Client: The target is a P-II family nitrogen regulator from the Bacteroidota/Chlorobiota group, and the binder is an antibody Fv, numbered sequentially along each chain.

Target: MKEIKAFIRPNKVYDIVDKLKDAGFENITVSEAEGIGKFQDEKAFVSLMYSFTDSKIAKLEMVVKKKDVDSIVHIISEHGKTHEPGDGIIYVSDVERAYRVKTGLKNGF

Starting design: VH: QVQLVQSGAEVKKPGASVKVSCKASGYTFTDYAMHWVRQAPGQGLEWMGRIAPRIGEAKYAPRLQDRVTMTRDTSTSTVYMELSSLRSEDTAVYYCASGYFSMGYWGQGTTVTVSS VL: DVVMTQSPLSLPVTLGQPASISCKSSQSVELILGLIFLNWFQQRPGQSPRRLIYQGSKRDPGVPDRFSGSGSGTDFTLKISRVEAEDVGVYYCLQTLSYPFLFGQGTRLEIK

Modelled complex:
């Protein structure tokens, strides 16, 4: 399983969420965030090269099957980009374990 | 320009099946769900389900899920809706509507008549 | 399921007068960030439905400015400031937050 965490422009969230649901990716968490700072280290993690041009951002989180990651990243990028600085960043990371709160049982996607 | 072109009218007997097609053009077919909505004579709109063409997965309205199957052919940019075990109350106009522009584009409708 | 209830179901209106259609959802269709998953559709006689309003209040391209949508949470309204003959038809609200999508029952607008 993979976690996708995207930091995107607030005014792009509706289109991204709508498009993800249309593509069959319905389990999405959205939150408000504020970004501070800028990182420019070519040898560091990708997140260290991200810059914010506006302090207000939206955060989108999903846990998905590995095979679906490329499609989801493509959707977020295509509908979230403006070709201007501050379009955001998408992190993809491994999910070692996931449990359902209701049952406490391990559950995969 | 975006177009959704559906197959022609059908007349069926109770117990039969019908398969309606909807061919999309003018946008990237695999990027958007295709929805199916029906309207019985003099009645409102009923959402039947949708198919996500990229992955081929469908979600159906609970009232219909035992009788409806949606499929797609990405090489022809076409989706299909098949409704089985037809009843007289399935007489309706069947529309496809693209998730492109959030169901802003609709097919011309396909009349399905179920009569004994 | 998120059930959509429209009122009135029949709306006779004099040409040039305003019209107002209510849509209520059984659960909120509004999330944070002003995300409103409520749409309005128009179906003219003999035609396929056409979307008028999305996100509760935003007009689709080519929709006249006499159409406006408002509301929040569970309560939404479509208004026509001055009804014209071409506005005759049935109007539906639809939520797109969660499956299954459910339309309102429809409001038939007629010129009296």
């Amino acid at each position: 399983m993979k976690e996708i965490k995207a930091f995107i422009r607030p005014n792009k969230v509706y289109d991204i969420v709508d498009k993800l649901k249309d593509a069959g990716f319905e389990n999405i968490t959205v939150s408000e965030a504020e970004g501070i700072g800028k990182f420019q280290d070519e040898k560091a993690f990708v997140s260290l090269m991200y810059s914010f041009t506006d302090s207000k951002i939206a955060k989108l989180e999903m846990v998905v099957k590995k095979k679906d990651v490329d499609s989801i990243v493509h959707i977020i990028s295509e509908h979230g980009k403006t070709h201007e600085p501050g379009d955001g960043i998408i992190y993809v990371s491994d999910v070692e374990r996931a449990y359902r709160v209701k049952t406490g049982l391990k559950n995969g996607f | 320009q975006v177009q959704l072109v559906q197959s022609g009218a059908e007349v069926k007997k109770p117990g039969a099946s019908v398969k309606v097609s909807c061919k999309a053009s003018g946008y990237t077919f695999t990027d958007y769900a295709m929805h199916w909505v029906r309207q019985a004579p003099g009645q409102g709109l009923e959402w039947m389900g949708r198919i996500a063409p990229r992955i081929g997965e469908a979600k159906y309205a609970p009232r219909l899920q035992d009788r409806v199957t949606m499929t797609r052919d990405t090489s022809t940019s076409t989706v299909y809706m098949e409704l089985s075990s037809l009843r007289s109350e399935d007489t309706a106009v069947y529309y496809c509507a693209s998730g492109y522009f959030s169901m802003g584009y609709w097919g011309q409708g396909t009349t399905v008549t179920v009569s004994s | 399921d998120v059930v959509m209830t429209q009122s009135p179901l029949s709306l006779p209106v004099t040409l040039g007068q305003p019209a107002s259609i209510s849509c209520k959802s059984s659960q909120s269709v509004e999330l944070i960030l002003g995300l409103i998953f409520l749409n309005w559709f128009q179906q003219r006689p003999g035609q396929s439905p056409r979307r008028l309003i999305y996100q509760g209040s935003k007009r689709d391209p080519g929709v006249p400015d006499r159409f406006s949508g408002s509301g929040s949470g569970t309560d939404f309204t479509l208004k026509i400031s001055r009804v014209e003959a071409e506005d005759v038809g049935v109007y539906y609200c639809l939520q797109t937050l969660s499956y299954p999508f459910l339309f309102g029952q429809g409001t038939r607008l007629e010129i009296k």

What is the site like?

Consultant: It spans a helical stretch with the target's Y14 and charged D15, D18, K19, K21 and D22, a loop carrying E26, and a strand with V30, S31 and E32. Every structure and outcome here is computed, not measured.

Client: What is the impact of heavy S102P + light I32V on binding strength?

Consultant: Predicted strength is essentially unaffected. Heavy P102 gives up serine's hydrogen bond to the target's D18, and the shorter light V32 keeps the target's V30 but loses S31. Neither lost contact seems essential. The starting design remains the running best.

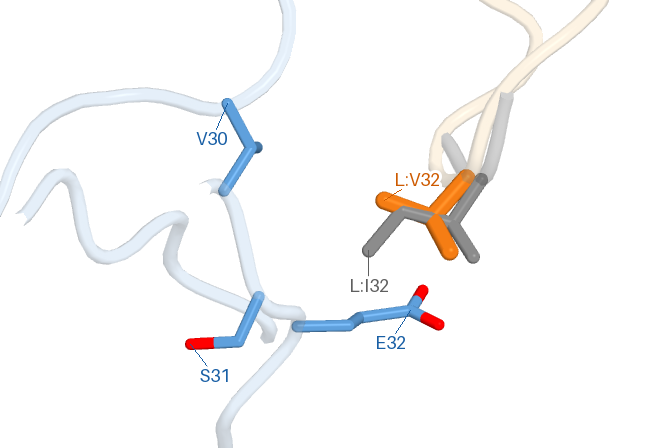
Light I32V beside the target's V30, S31 and E32, with the old side chain gray, the new one orange and target residues blue. Dashes in these pictures mark polar contacts in a single prediction; the text goes by what most predictions agree on, which may be fewer bonds.

Client: Does heavy A33Y + heavy S102N + light N39M weaken or strengthen the association?

Consultant: It is predicted to weaken it. Heavy A33 lies against the target's D22, backbone bonded to backbone, so tyrosine may not fit. Heavy S102 bonds to D18, and light N39 grazes Y14. The variant has no reliable placement, so crowding is only an inference.

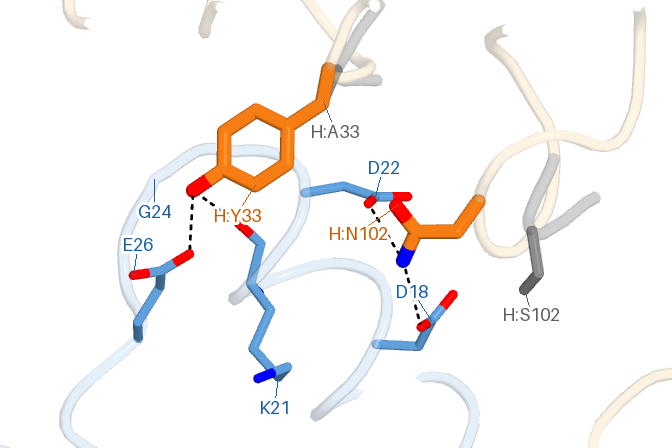
Heavy A33Y + S102N near the target's D18, K21, D22 and E26.

Client: Is binding worse or better with heavy A33K + R50H + S102K?

Consultant: Worse, by prediction, with no trustworthy pose. Lysines near the target's D22 and D18 sound complementary, but need room. Histidine is also shorter than arginine and mostly neutral, a poor substitute in heavy R50's salt bridge to E26. Any of these could be responsible.

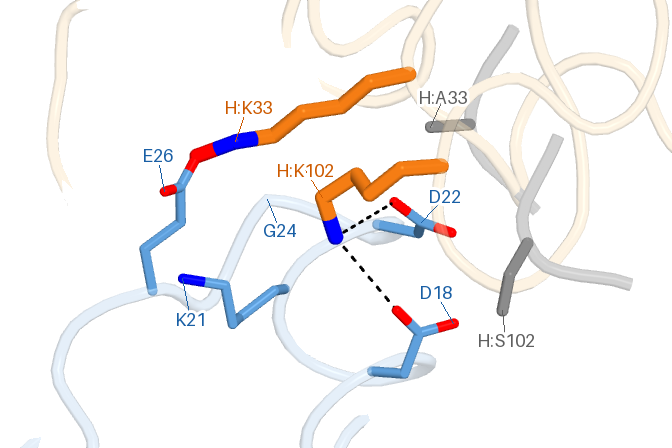
Heavy A33K + S102K near the target's D18, K21, D22 and E26.

Client: Does heavy Y32F + heavy K59L + light L35K make the binder stick better?

Consultant: No, predicted binding is worse, and the pose is uncertain. Heavy Y32, against the target's K19, loses its hydroxyl. Leucine cannot form heavy K59's salt bridge to E26, and light L35K puts charge where leucine meets V13 and Y14. The last two seem the likelier costs.

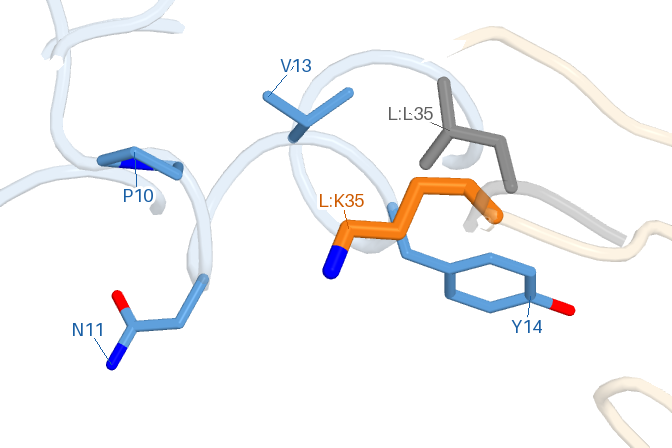
Light L35K by the target's P10, N11, V13 and Y14.

Client: Quick question: does light L35Y + L97Y bind better?

Consultant: No, it is expected to bind worse. Light L35 nestles against the target's V13 and Y14, while light L97 hydrogen-bonds to K21 through its backbone. Larger rings may disturb either fit, but no dependable pose emerges to check.

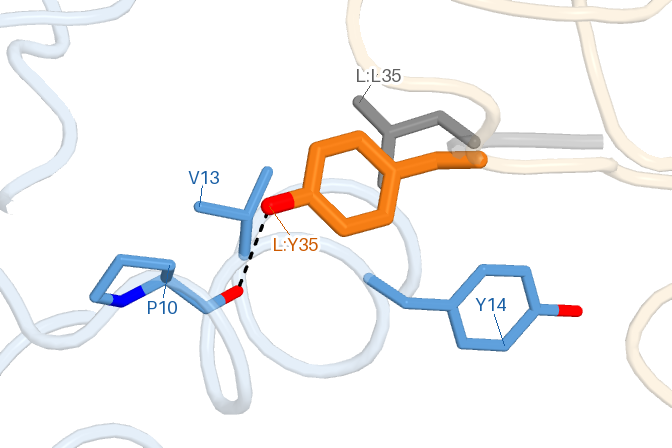
Light L35Y by the target's P10, V13 and Y14.

Client: How does heavy Y32H + light I32H + light S98Q affect binding strength?

Consultant: Computed strength stays about level. Heavy H32 keeps the target's K19 and adds a hydrogen bond to D22. Light H32 leaves V30 and S31, and light Q98 loses serine's faint touch on K21. At E26, light Y99 gains a hydrogen bond while heavy K59 loses its salt bridge. Gains and losses may cancel.

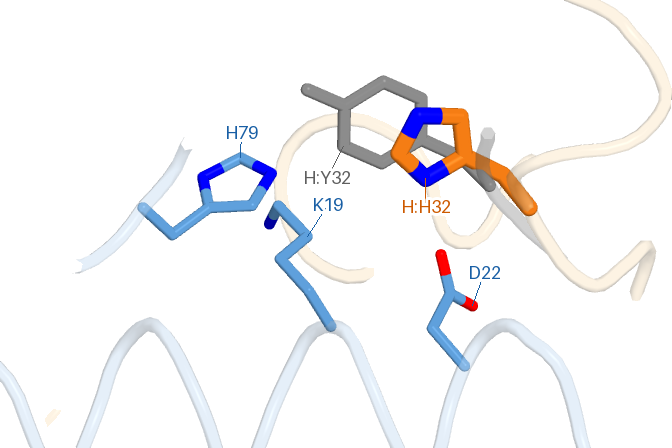
Heavy Y32H near the target's K19, D22 and H79.

Client: Does heavy A33K + heavy I55W + light Q55F weaken or strengthen the association?

Consultant: It weakens it greatly in the prediction, leaving no credible pose. Each adds bulk: heavy A33 sits against the target's D22, heavy I55 skims A23, G24 and D68, and light Q55 rests on Y14. Every design enlarging heavy A33 so far fares worse, though none isolates it.

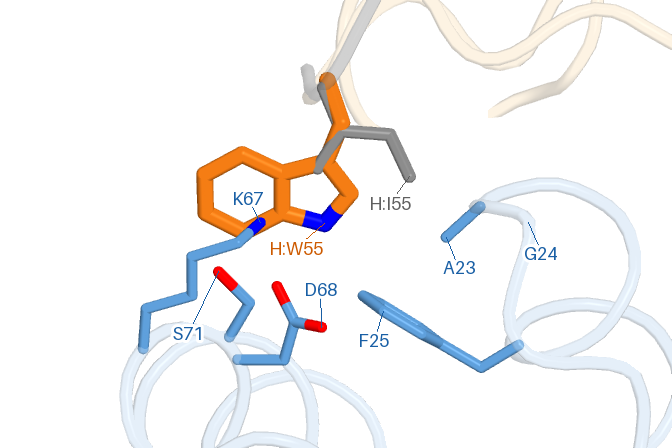
Heavy I55W, laid onto the earlier design's pose, near the target's A23, G24, F25, D68 and S71.

Client: Is binding worse or better with heavy F101Y?

Consultant: Better, as modelled. In CDR-H3, phenylalanine has no stable contact, whereas tyrosine lies across the target's Y14, V17, D18 and K21 and bonds to D18 through its backbone. Heavy S102's bond to D18 goes, and heavy Y32 gains one to K19. The hydroxyl plausibly helps the ring settle on this partly polar helix. This becomes the running best.

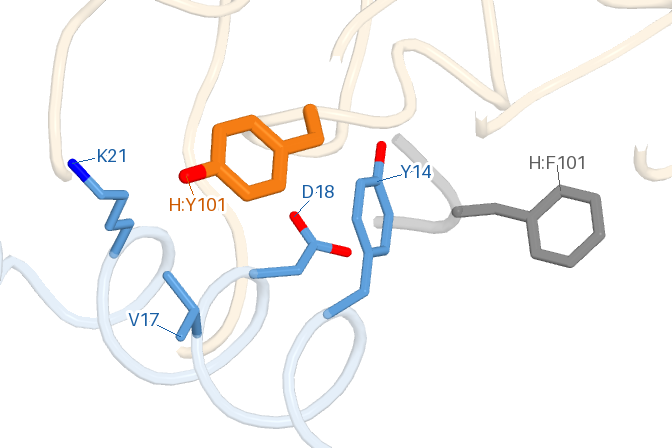
Heavy F101Y, with the old binder laid onto the new pose, by the target's Y14, V17, D18 and K21.

Client: Does heavy Y100R + light T96V make it stick better?

Consultant: Yes, predicted binding improves. Heavy Y100 contacts the target's K21, D22 and E26; arginine instead forms a salt bridge with D15. Heavy D31 takes over K19 from heavy Y32, adding another salt bridge. Light V96 brushes Y14 and K21, where threonine has no lasting contact. Charge pairing is a plausible reason, though the mutations are not separated. Both enter the running best.

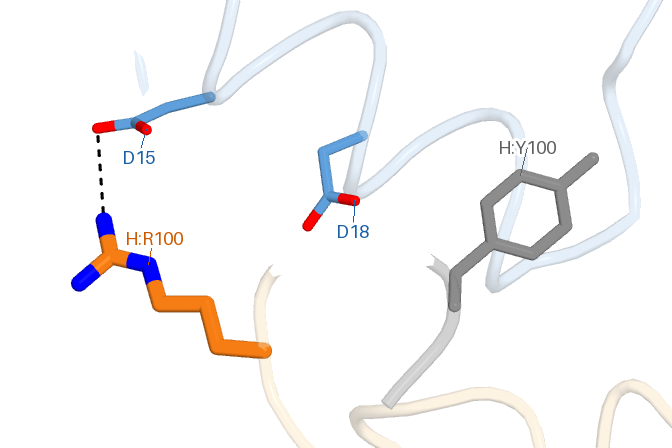
Heavy Y100R, with the old binder laid onto the new pose, by the target's D15 and D18.

Client: Does light L33I + F37W bind better?

Consultant: No, predicted binding stays about the same. Light I33 keeps the target's P10 and E32 but loses V13, while the larger light W37 adds D18 to Y14 and V17. Both remain hydrophobic, and the trade seems even. Neither is kept.

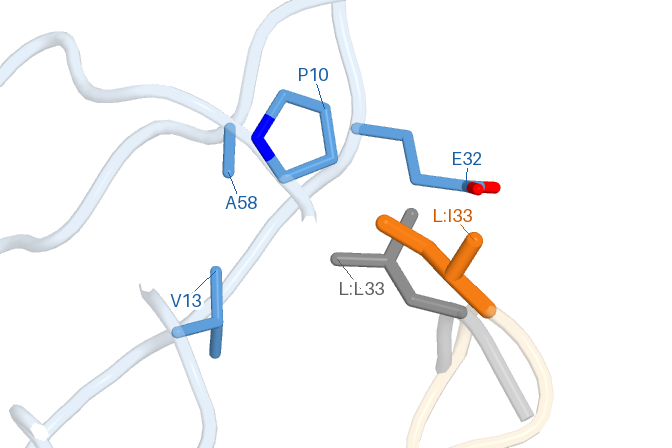
Light L33I among the target's P10, V13, E32 and A58.

Client: What is the impact of light I32T?

Consultant: Modelled binding strength is about unchanged. In the running best, isoleucine touches the target's V30, S31 and E32. Threonine, also branched but smaller and polar, keeps V30 and S31, so this spot apparently tolerates some polarity.

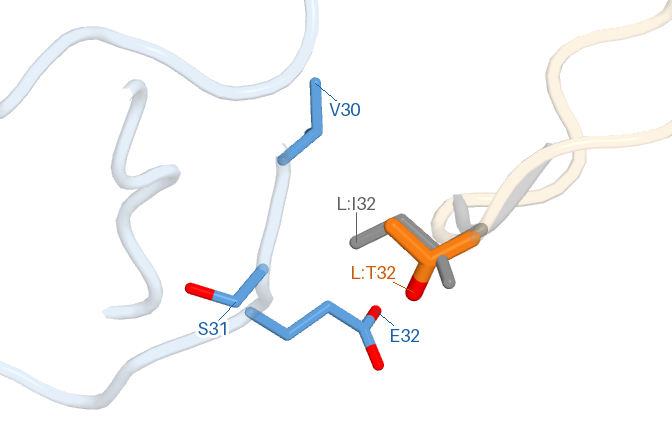
Light I32T beside the target's V30, S31 and E32.

Client: Does light I32P weaken or strengthen the association?

Consultant: Neither, by prediction. Proline only grazes those same target residues, while neighbouring light L33 trades V13 for A58. Light position 32 seems to contribute little, and the running best keeps isoleucine.

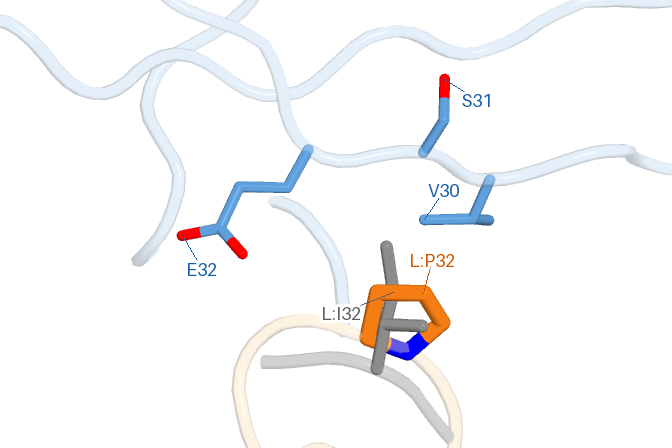
Light I32P beside the target's V30, S31 and E32.

Client: Is binding worse or better with heavy Y101P?

Consultant: Far worse, as computed. In the running best, heavy Y101 covers the target's Y14, D15 and D18, hydrogen-bonding to D15 and, through its backbone, to D18. Proline has no aromatic ring, hydroxyl or backbone NH, and merely skims D18 and D22. Heavy D31 also loses K19. Heavy S102 regains its D18 bond, evidently too little to compensate.

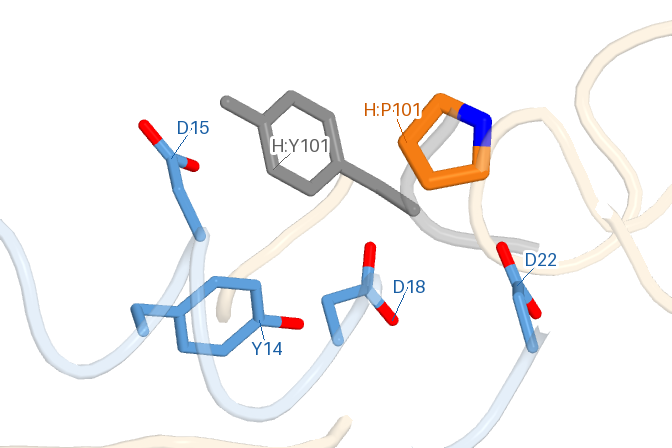
Heavy Y101P by the target's Y14, D15, D18 and D22.

Client: Does heavy R50K + light F37I make it stick better?

Consultant: No, it makes predicted binding worse. Heavy K50 preserves the salt bridge to the target's E26 and adds a bond to K21's backbone, but heavy K59 loses E26. Light I37 keeps Y14 but loses V17, and light I36 loses its backbone bond to Y14. Either the smaller hydrophobic group or the rearrangement around E26 could explain it.

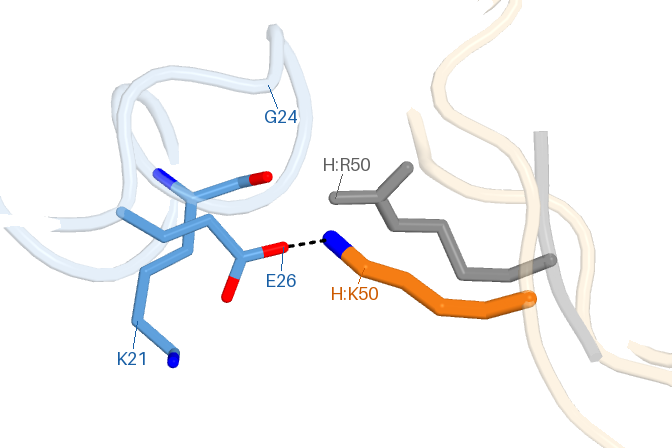
Heavy R50K near the target's K21, G24 and E26.

Client: Does heavy R54Y + light I32V + light L33F bind better?

Consultant: Yes, predicted binding goes up. Heavy R54 has no persistent contact, but tyrosine rests on the target's A23, F25 and S71, hydrogen-bonding to S71, and heavy I55 gains G24. Light F33 adds A58 to P10, V13 and E32, while light V32 loses S31. The rings probably help by covering more nonpolar surface, though neither is tested alone. All three are kept.

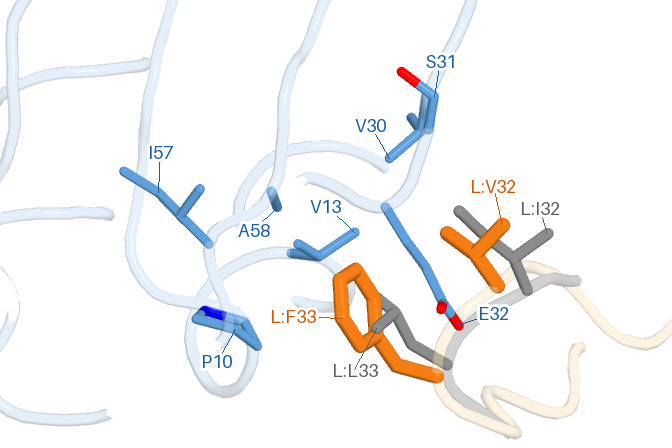
Light L33F + I32V by the target's P10, V13, V30, E32 and A58.

Client: Which design is best overall?

Consultant: That last one, carrying heavy R54Y + Y100R + F101Y and light I32V + L33F + T96V. Its predicted binding is far better than the starting design's, and its modelled interface is confident.

Final design: VH: QVQLVQSGAEVKKPGASVKVSCKASGYTFTDYAMHWVRQAPGQGLEWMGRIAPYIGEAKYAPRLQDRVTMTRDTSTSTVYMELSSLRSEDTAVYYCASGRYSMGYWGQGTTVTVSS VL: DVVMTQSPLSLPVTLGQPASISCKSSQSVELVFGLIFLNWFQQRPGQSPRRLIYQGSKRDPGVPDRFSGSGSGTDFTLKISRVEAEDVGVYYCLQVLSYPFLFGQGTRLEIK

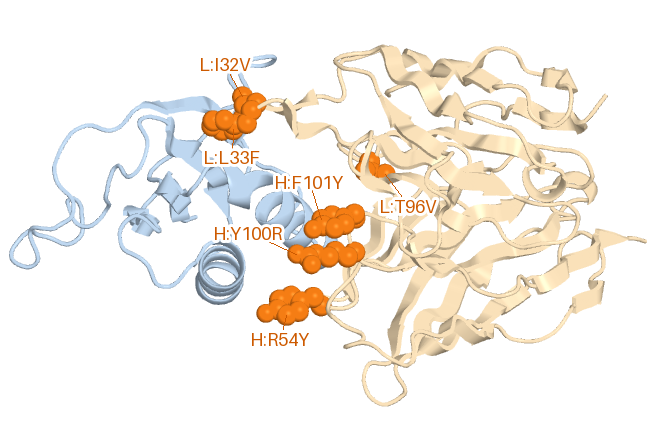
The whole final complex, with the target pale blue, the binder pale orange and side chains differing from the start as orange spheres.

Client: What does this target want from a binder?

Consultant: The predictions favor tyrosine at heavy 101, against the target's Y14, D15 and D18, which is the best-isolated finding. They favor complementary charges around it: heavy R100 for D15, heavy D31 for K19, and heavy R50 and K59 for E26. Aromatic rings suit heavy 54 near F25, light 33 near P10 and V13, and light 37 near Y14 and V17, with leucine at light 35. Light 32 is permissive.

They argue most clearly against proline at heavy 101. Less certainly, since these mutations come in combinations, they disfavor bulk at heavy 33, lysine or tyrosine at light 35, a smaller side chain at light 37, and replacing heavy R50 or K59.